The target, a thioredoxin family protein from Actinomycetota: MRITILTQASCHACDQAKLVLSRLAADYSFRVETIGLDTDEGRALAARNGVMFAPGVLIDGVMFSYGRLSEKRLRRHLSRSAVDTPGQPGPDRRRPSAAAHHNELHK

The starting binder, a nanobody numbered sequentially rather than by an antibody scheme: QVQLQESGGGLVQAGGSLRLSCAASGSISSRTARTWYRQAPGKQREWVATMYSNGETVYASSVEGRFTLSRDNAKNTVYLQMNSLKPEDTAVYYCNLAQRRSDYWGQGTQVTVSS

Predicted complex (target, then binder):
Amino acid sequence: MRITILTQASCHACDQAKLVLSRLAADYSFRVETIGLDTDEGRALAARNGVMFAPGVLIDGVMFSYGRLSEKRLRRHLSRSAVDTPGQPGPDRRRPSAAAHHNELHK
Amino acid sequence: QVQLQESGGGLVQAGGSLRLSCAASGSISSRTARTWYRQAPGKQREWVATMYSNGETVYASSVEGRFTLSRDNAKNTVYLQMNSLKPEDTAVYYCNLAQRRSDYWGQGTQVTVSS
Repeated sequence: MRITILTQASCHACDQAKLVLSRLAADYSFRVETIGLDTDEGRALAARNGVMFAPGVLIDGVMFSYGRLSEKRLRRHLSRSAVDTPGQPGPDRRRPSAAAHHNELHK
Repeated sequence: QVQLQESGGGLVQAGGSLRLSCAASGSISSRTARTWYRQAPGKQREWVATMYSNGETVYASSVEGRFTLSRDNAKNTVYLQMNSLKPEDTAVYYCNLAQRRSDYWGQGTQVTVSS
């Protein structure tokens, strides 16, 4: 499974998405790829997938979300995909309270 | 069992550089995340940067362009090169290694940036 983040500079929601992925990487197997929205590839991916606000999040090339990345929603998605995998994800850590609303990014 | 040892902290003047190291020992999975956090006195712990197992790196906006992660896989060590340091970078820096259902923390290394 590959998770792609379409990112831009000075983007707090992008920072939150990167943090969400760092927490989930402890519980689930996936590869992370970052692609800048300031590149031809990033612009093309954003246009093709209808990404209106950074960050864009793709899972195996399919649009998952854009704007604020929900850890709860992504964890639920990954848990459904990992149902057949032994060593079930465990909530054995607490993350920093950095999860935030991203109202500022809706434009 | 994974143990983490941080090193490289110290006192430096603004504009200076430091390189932090996080050496890992024990049973290390091929699928891990190595993360740097920092905590200044009276503030909440703040995410700084993450290296995923495939070598991809991501940075908090406050440090992007100034901090760089690298690794030496033979030594199971991740480095944080911190350039253009500012007084607001003053904190205890913690290394975290996450794998499977566990995460591991180092004891922290103090970084102090004077003006």

The site centers on a target helix, from Asp15 to Asp27, and the loop and strand that follow it. At the start, binder Trp47 lies against target Asp15, Lys18 and Leu19, CDR2 spans the helix and strand, and CDR1 and CDR3 approach the helix's far end. All structures and outcomes here are computed predictions, not laboratory measurements. Each mutant is made from the current lead, the best design so far, and compared with it.

Would R31L/A98L disrupt binding to the target? No, it greatly enhances predicted binding and becomes the current lead. In CDR1, Arg31 touches target Ser29, whereas Leu31 rests on Ala26, Asp27 and Tyr28. In CDR3, Ala98 only grazes target Ala26, whereas Leu98 covers it and Arg23. Hydrophobic cover for the helix end probably helps, though neither mutation can be credited separately.

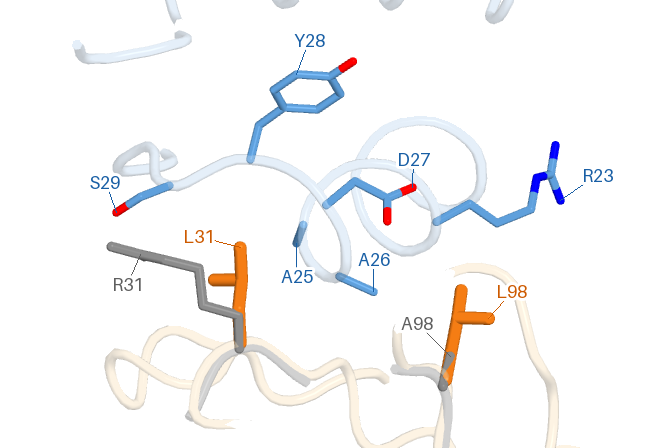
R31L/A98L near target Arg23 and Ala25 to Ser29, with old side chains gray, new ones orange and target residues blue. Here and below, any dashes link polar atoms that lie close in one sampled model; the text follows the consensus of the predictions, so the two can differ.

What verdict describes the predicted binding consequence of L31F? Decline, and a steep one. Phe31 gives up leucine's contacts with target Ala26, Asp27 and Tyr28 and meets only Ser29, while binder Thr50 loses its hydrogen bond to target Ser22. The rigid ring may not fit where leucine sits.

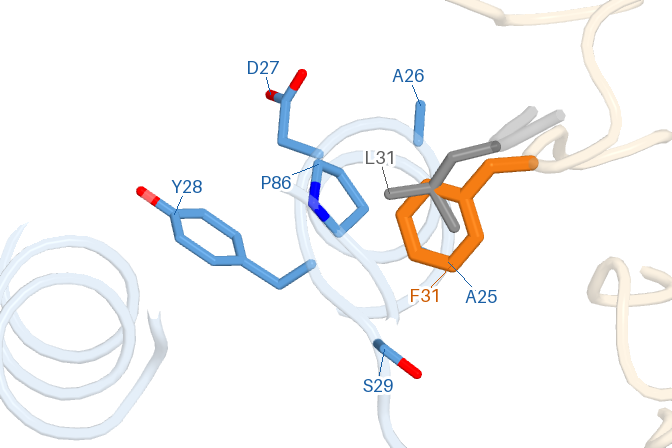
L31F beside target Ala25 to Ser29 and Pro86.

Could L31R/E56Y give the binder a tighter hold? No, the predicted hold is far looser. The mutant removes both Leu31 and CDR2's Glu56, which forms a salt bridge with target Arg31 and a hydrogen bond to the Val32 backbone. Tyrosine cannot supply that charge, but no reliable pose emerges to show the new contacts.

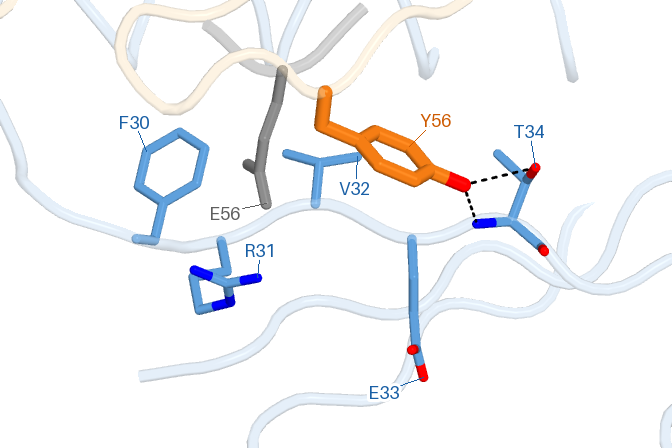
E56Y alongside target Phe30 to Thr34.

Is L31Q worse at binding than the current lead? Yes, it is predicted to be worse. Gln31 still touches target Ala26 and Asp27, and hydrogen-bonds to Ser29 and the backbones of Ala25 and Tyr28. However, binder Glu56 loses its salt bridge. The new bonds may not repay that loss and the cost of stripping water from an amide.

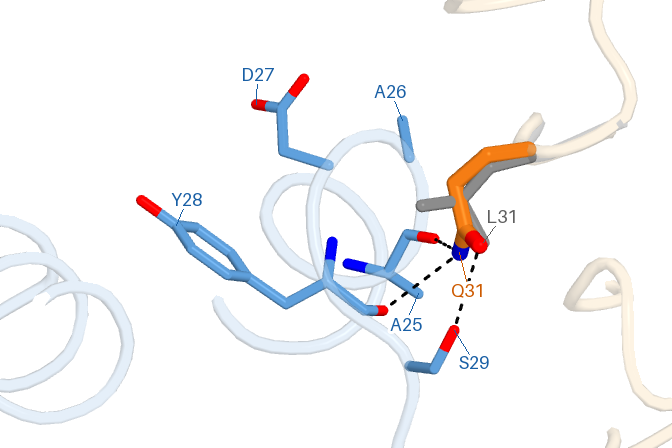
L31Q with target Ala25 to Ser29.

Is it fair to say that T50N/R100P outperforms the current lead? No, it underperforms badly in the prediction, with no dependable placement. CDR2's Thr50 contacts and hydrogen-bonds to target Ser22, while CDR3's Arg100 only brushes Ala26 and Asp27. Asparagine could spoil the bond's geometry, proline could distort the loop, or both.

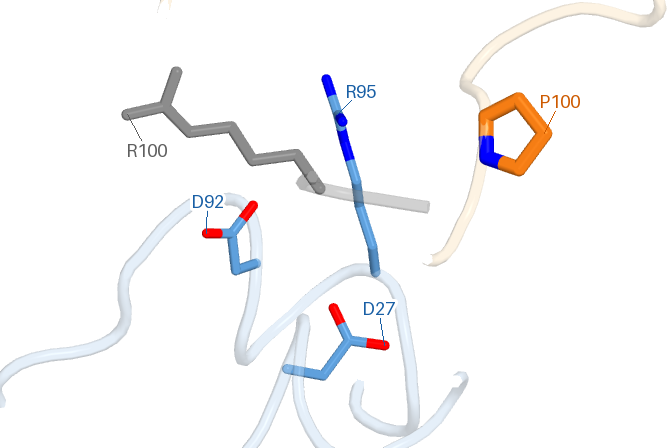
R100P near target Asp27, Asp92 and Arg95.

Would L98W disrupt binding? Yes, predicted binding is severely disrupted. Leu98 fits against target Arg23 and Ala26, but with tryptophan the binder has no clear position. The large indole ring is probably too bulky for this spot on the helix.

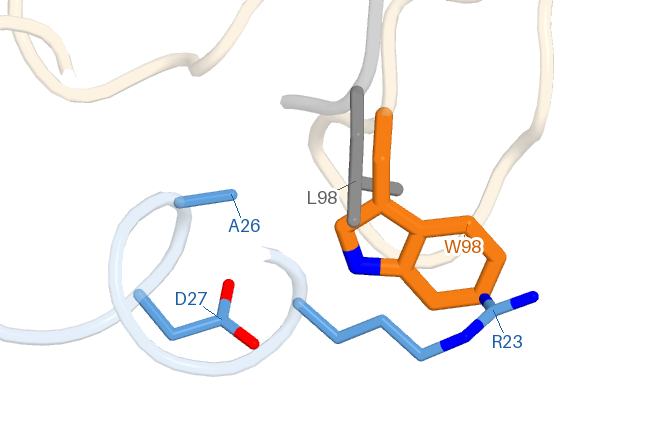
L98W beside target Arg23, Ala26 and Asp27.

What is the expected effect of T32I/Q99F on binding? Decline, by a wide margin. CDR1's Thr32 skims target Ala25 and Ala26, and CDR3's Gln99 skims Ala26. The mutant's pose is uncertain, and such faint original contacts do not explain the loss.

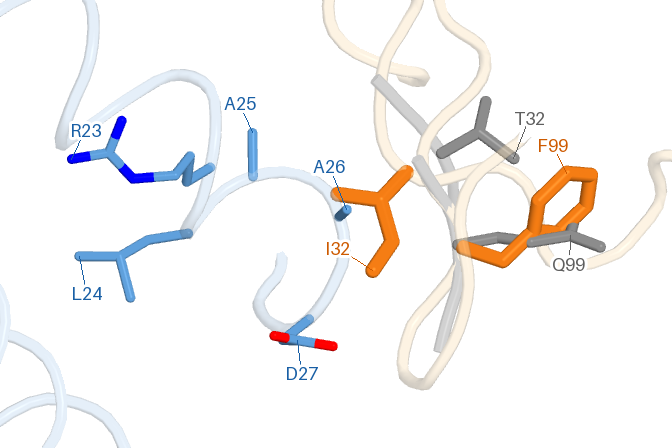
T32I/Q99F around target Arg23 to Asp27.

Could L31I/Y59D tighten the binder's hold? No, the computed hold is much looser, and the complex is poorly defined. One mutation reshapes the side chain resting on target Ala26 to Tyr28. The other replaces CDR2's Tyr59, which bonds to target Lys18 through its backbone. An acid near a lysine looks attractive, but its own effect cannot be read from this pair.

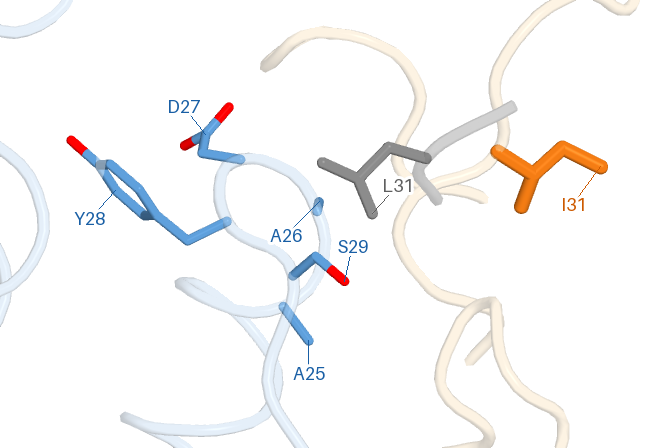
L31I next to target Ala25 to Ser29.

Is A33E/L98N a worse binder than the current lead? Yes, it is predicted to be far worse, and cannot be placed reliably. CDR1's Ala33 sits just within reach of target Ser22 and Ala26, and Leu98 covers Arg23 and Ala26. A charge and a polar amide are plausibly poor partners for the methyl group of Ala26.

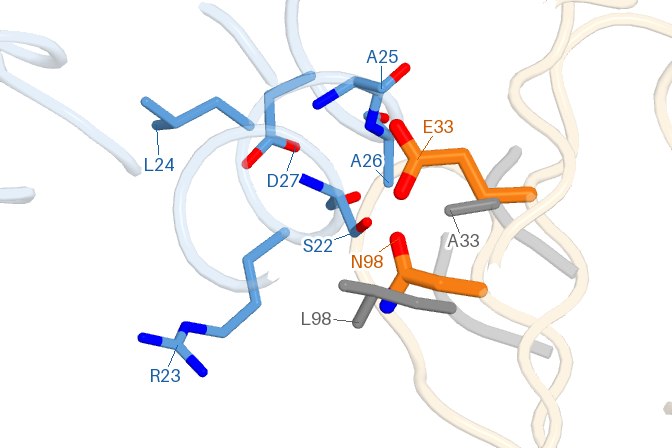
A33E/L98N around target Ser22 to Asp27.

Is it true that T32S/R101H outperforms the current lead? No, its predicted binding falls far short, with no settled pose. Serine trims a methyl from Thr32, which hardly meets the target, and histidine replaces a CDR3 arginine lying near the like-charged target Arg75. Easing that repulsion might be expected to help, so the contacts leave this result unexplained.

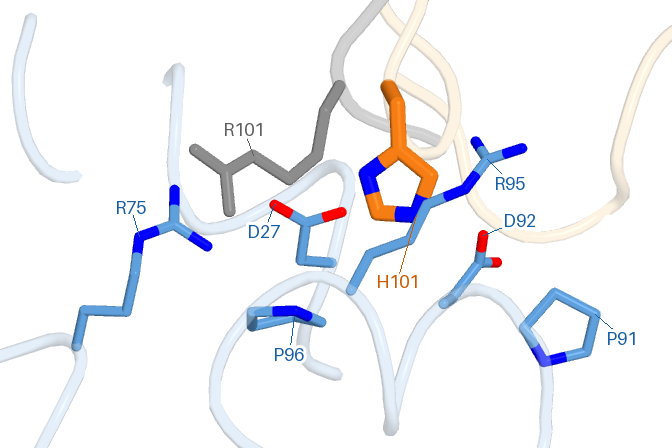
R101H with target residues including Asp27, Arg75 and Asp92.

Would Y52P/R100G disrupt binding? Yes, modelled binding suffers greatly, and the binder adopts a different pose. CDR2's Tyr52 lies across target Ser22, Ala25, Phe30 and Val32, whereas Pro52 merely grazes Ala47. Gly100 keeps no consistent contact in place of arginine's light touch. Losing the ring between helix and strand is a likely cause, although glycine may also loosen CDR3.

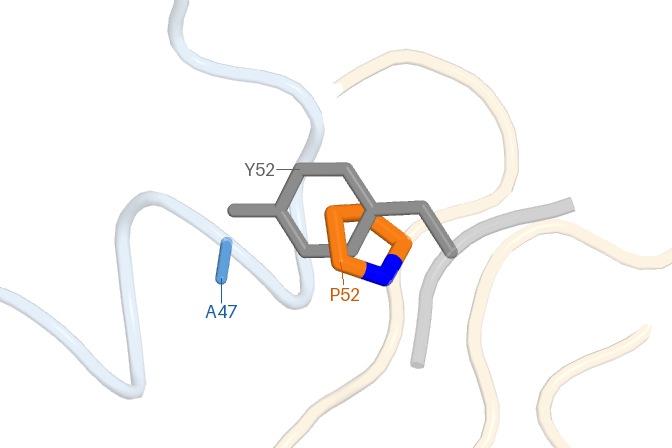
Y52P near target Ala47.

Which word sums up the predicted effect of L31F/L98Y on binding? Decline, and a large one. Phe31 makes no lasting contact in place of leucine's, and Tyr98 keeps target Arg23 but loses Ala26. Binder Asp103 gains a salt bridge to target Arg23, apparently too little to offset the lost packing and the broken hydrogen bonds of binder Thr50 and Asn54.

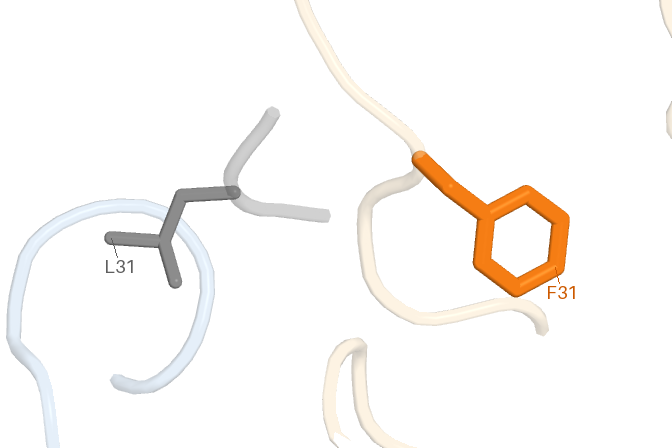
L31F, with no target residue close enough to be drawn.

Could L31I alone give a tighter hold? No, the predicted hold is far looser, and no trustworthy pose remains. Isoleucine matches leucine in size and is similarly hydrophobic, but branches closer to the backbone. This suggests that shape governs the fit against target Ala26 to Tyr28, or the conformation of CDR1. It also means the earlier L31I/Y59D result need not be blamed on Y59D.

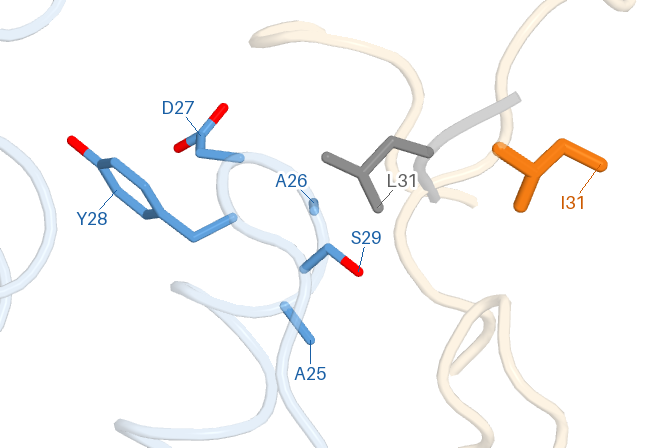
L31I with target Ala25 to Ser29.

Is A33V/Y52F worse at binding than the current lead? No, it is predicted to be better, and both mutations are carried forward. Val33 turns alanine's marginal touch into packing against target Ser22, Ala25 and Ala26. Phe52 retains target Ser22, Ala25 and Val32 while trading Phe30 for Leu21. Better nonpolar packing seems to outweigh binder Asn54's lost hydrogen bond to the target Phe30 backbone, though each mutation's share is unknown.

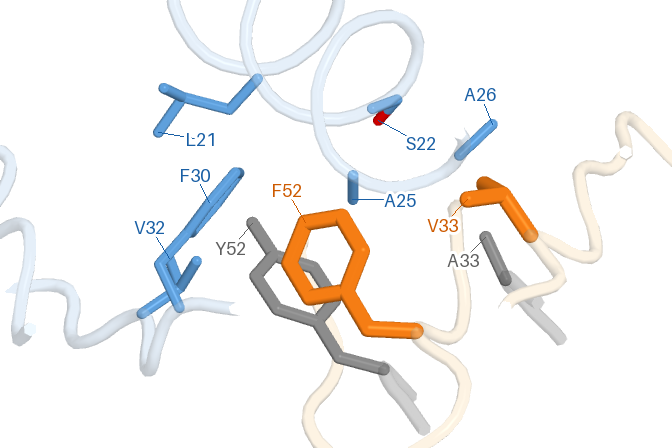
A33V/Y52F among target Leu21, Ser22, Ala25, Ala26, Phe30 and Val32.

Can R101Q be said to outperform the current lead? No, it underperforms in predicted binding. In the current lead, Arg101 now forms a salt bridge with target Asp92. Neutral Gln101 rests against target Asp27 instead, so the missing charge pair is a plausible cause.

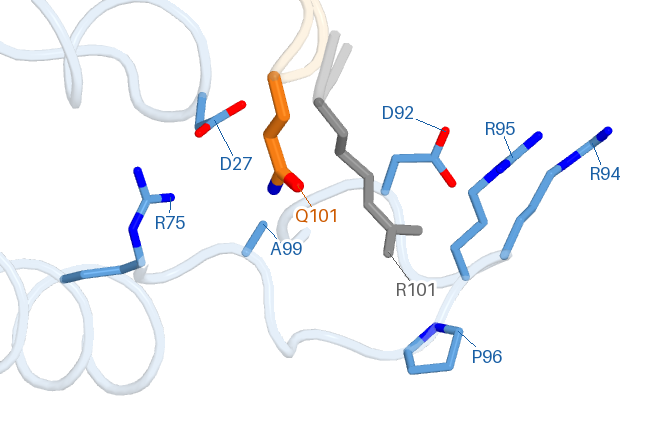
R101Q with target residues including Asp27, Arg75 and Asp92.

Would E56D disrupt binding? No, it enhances predicted binding and becomes the current lead. Asp56 preserves the salt bridge with target Arg31 and the hydrogen bond to the Val32 backbone. Nearby, binder Phe52 meets target Phe30, binder Asn54 again bonds to that residue's backbone, and binder Val58 regains target Val32. The shorter acid may let CDR2 settle closer to the strand.

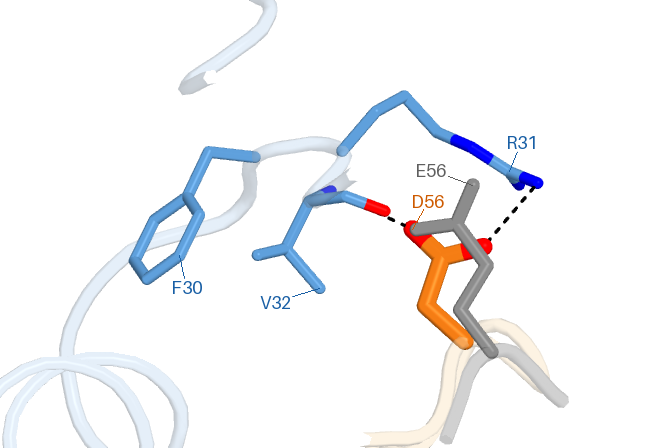
E56D beside target Phe30, Arg31 and Val32.

What change in predicted binding does N54E bring? None, or nearly so, and the current lead stays. Glu54 exchanges asparagine's hydrogen bond to the target Phe30 backbone for packing against target Arg31, while binder Val58 loses target Val32. The gain and losses appear to cancel.

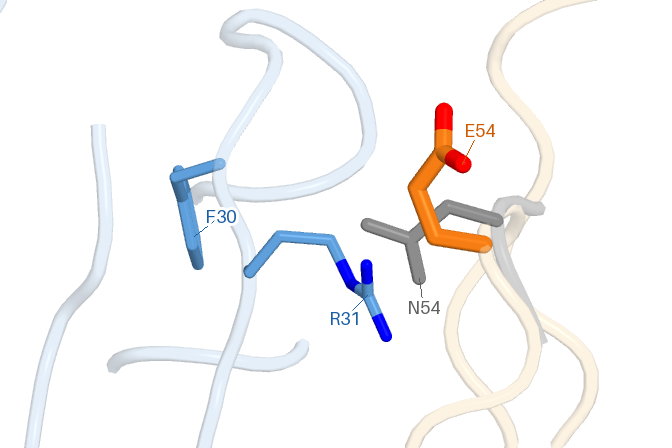
N54E beside target Phe30 and Arg31.

The best design overall carries R31L/A33V/Y52F/E56D/A98L. Its interface is modelled with confidence, and it is predicted to bind far better than the starting nanobody.

Its sequence: QVQLQESGGGLVQAGGSLRLSCAASGSISSLTVRTWYRQAPGKQREWVATMFSNGDTVYASSVEGRFTLSRDNAKNTVYLQMNSLKPEDTAVYYCNLLQRRSDYWGQGTQVTVSS

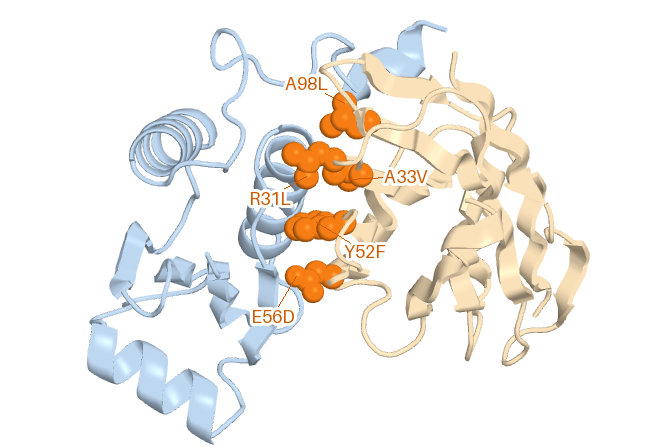
The whole final complex, with the target pale blue, the binder pale orange and side chains that differ from the start as orange spheres.

For this target, the predictions favor medium-sized hydrophobic side chains around the helix end. In the final design, binder Leu31 rests on target Tyr28 and Ser29, Val33 on Ser22, Ala25 and Ala26, and Leu98 on Ala26. They also favor an aromatic ring at binder position 52, bridging helix and strand, and a short acid at 56, paired with target Arg31. Position 54 accepts asparagine or glutamate. Arginine is preferred to glutamine at 101, although its partner varies between models.

Further along the helix, binder Thr50 hydrogen-bonds to target Ser22, and binder Trp47, Tyr59, Ser61 and Glu64 engage the patch around target Asp15 and Lys18. Binder Asp103 and Trp105 also meet target His101. None of these is tested alone, so the case for keeping them rests on their modelled contacts.

The predictions argue against isoleucine, phenylalanine and, less strongly, glutamine at binder position 31, and against tryptophan at 98. Proline at 52 or 100 and polar replacements at 33 and 98 also fare poorly, though only in double mutants. Around the helix end, a matching shape appears to count for more than added bulk or extra hydrogen bonds.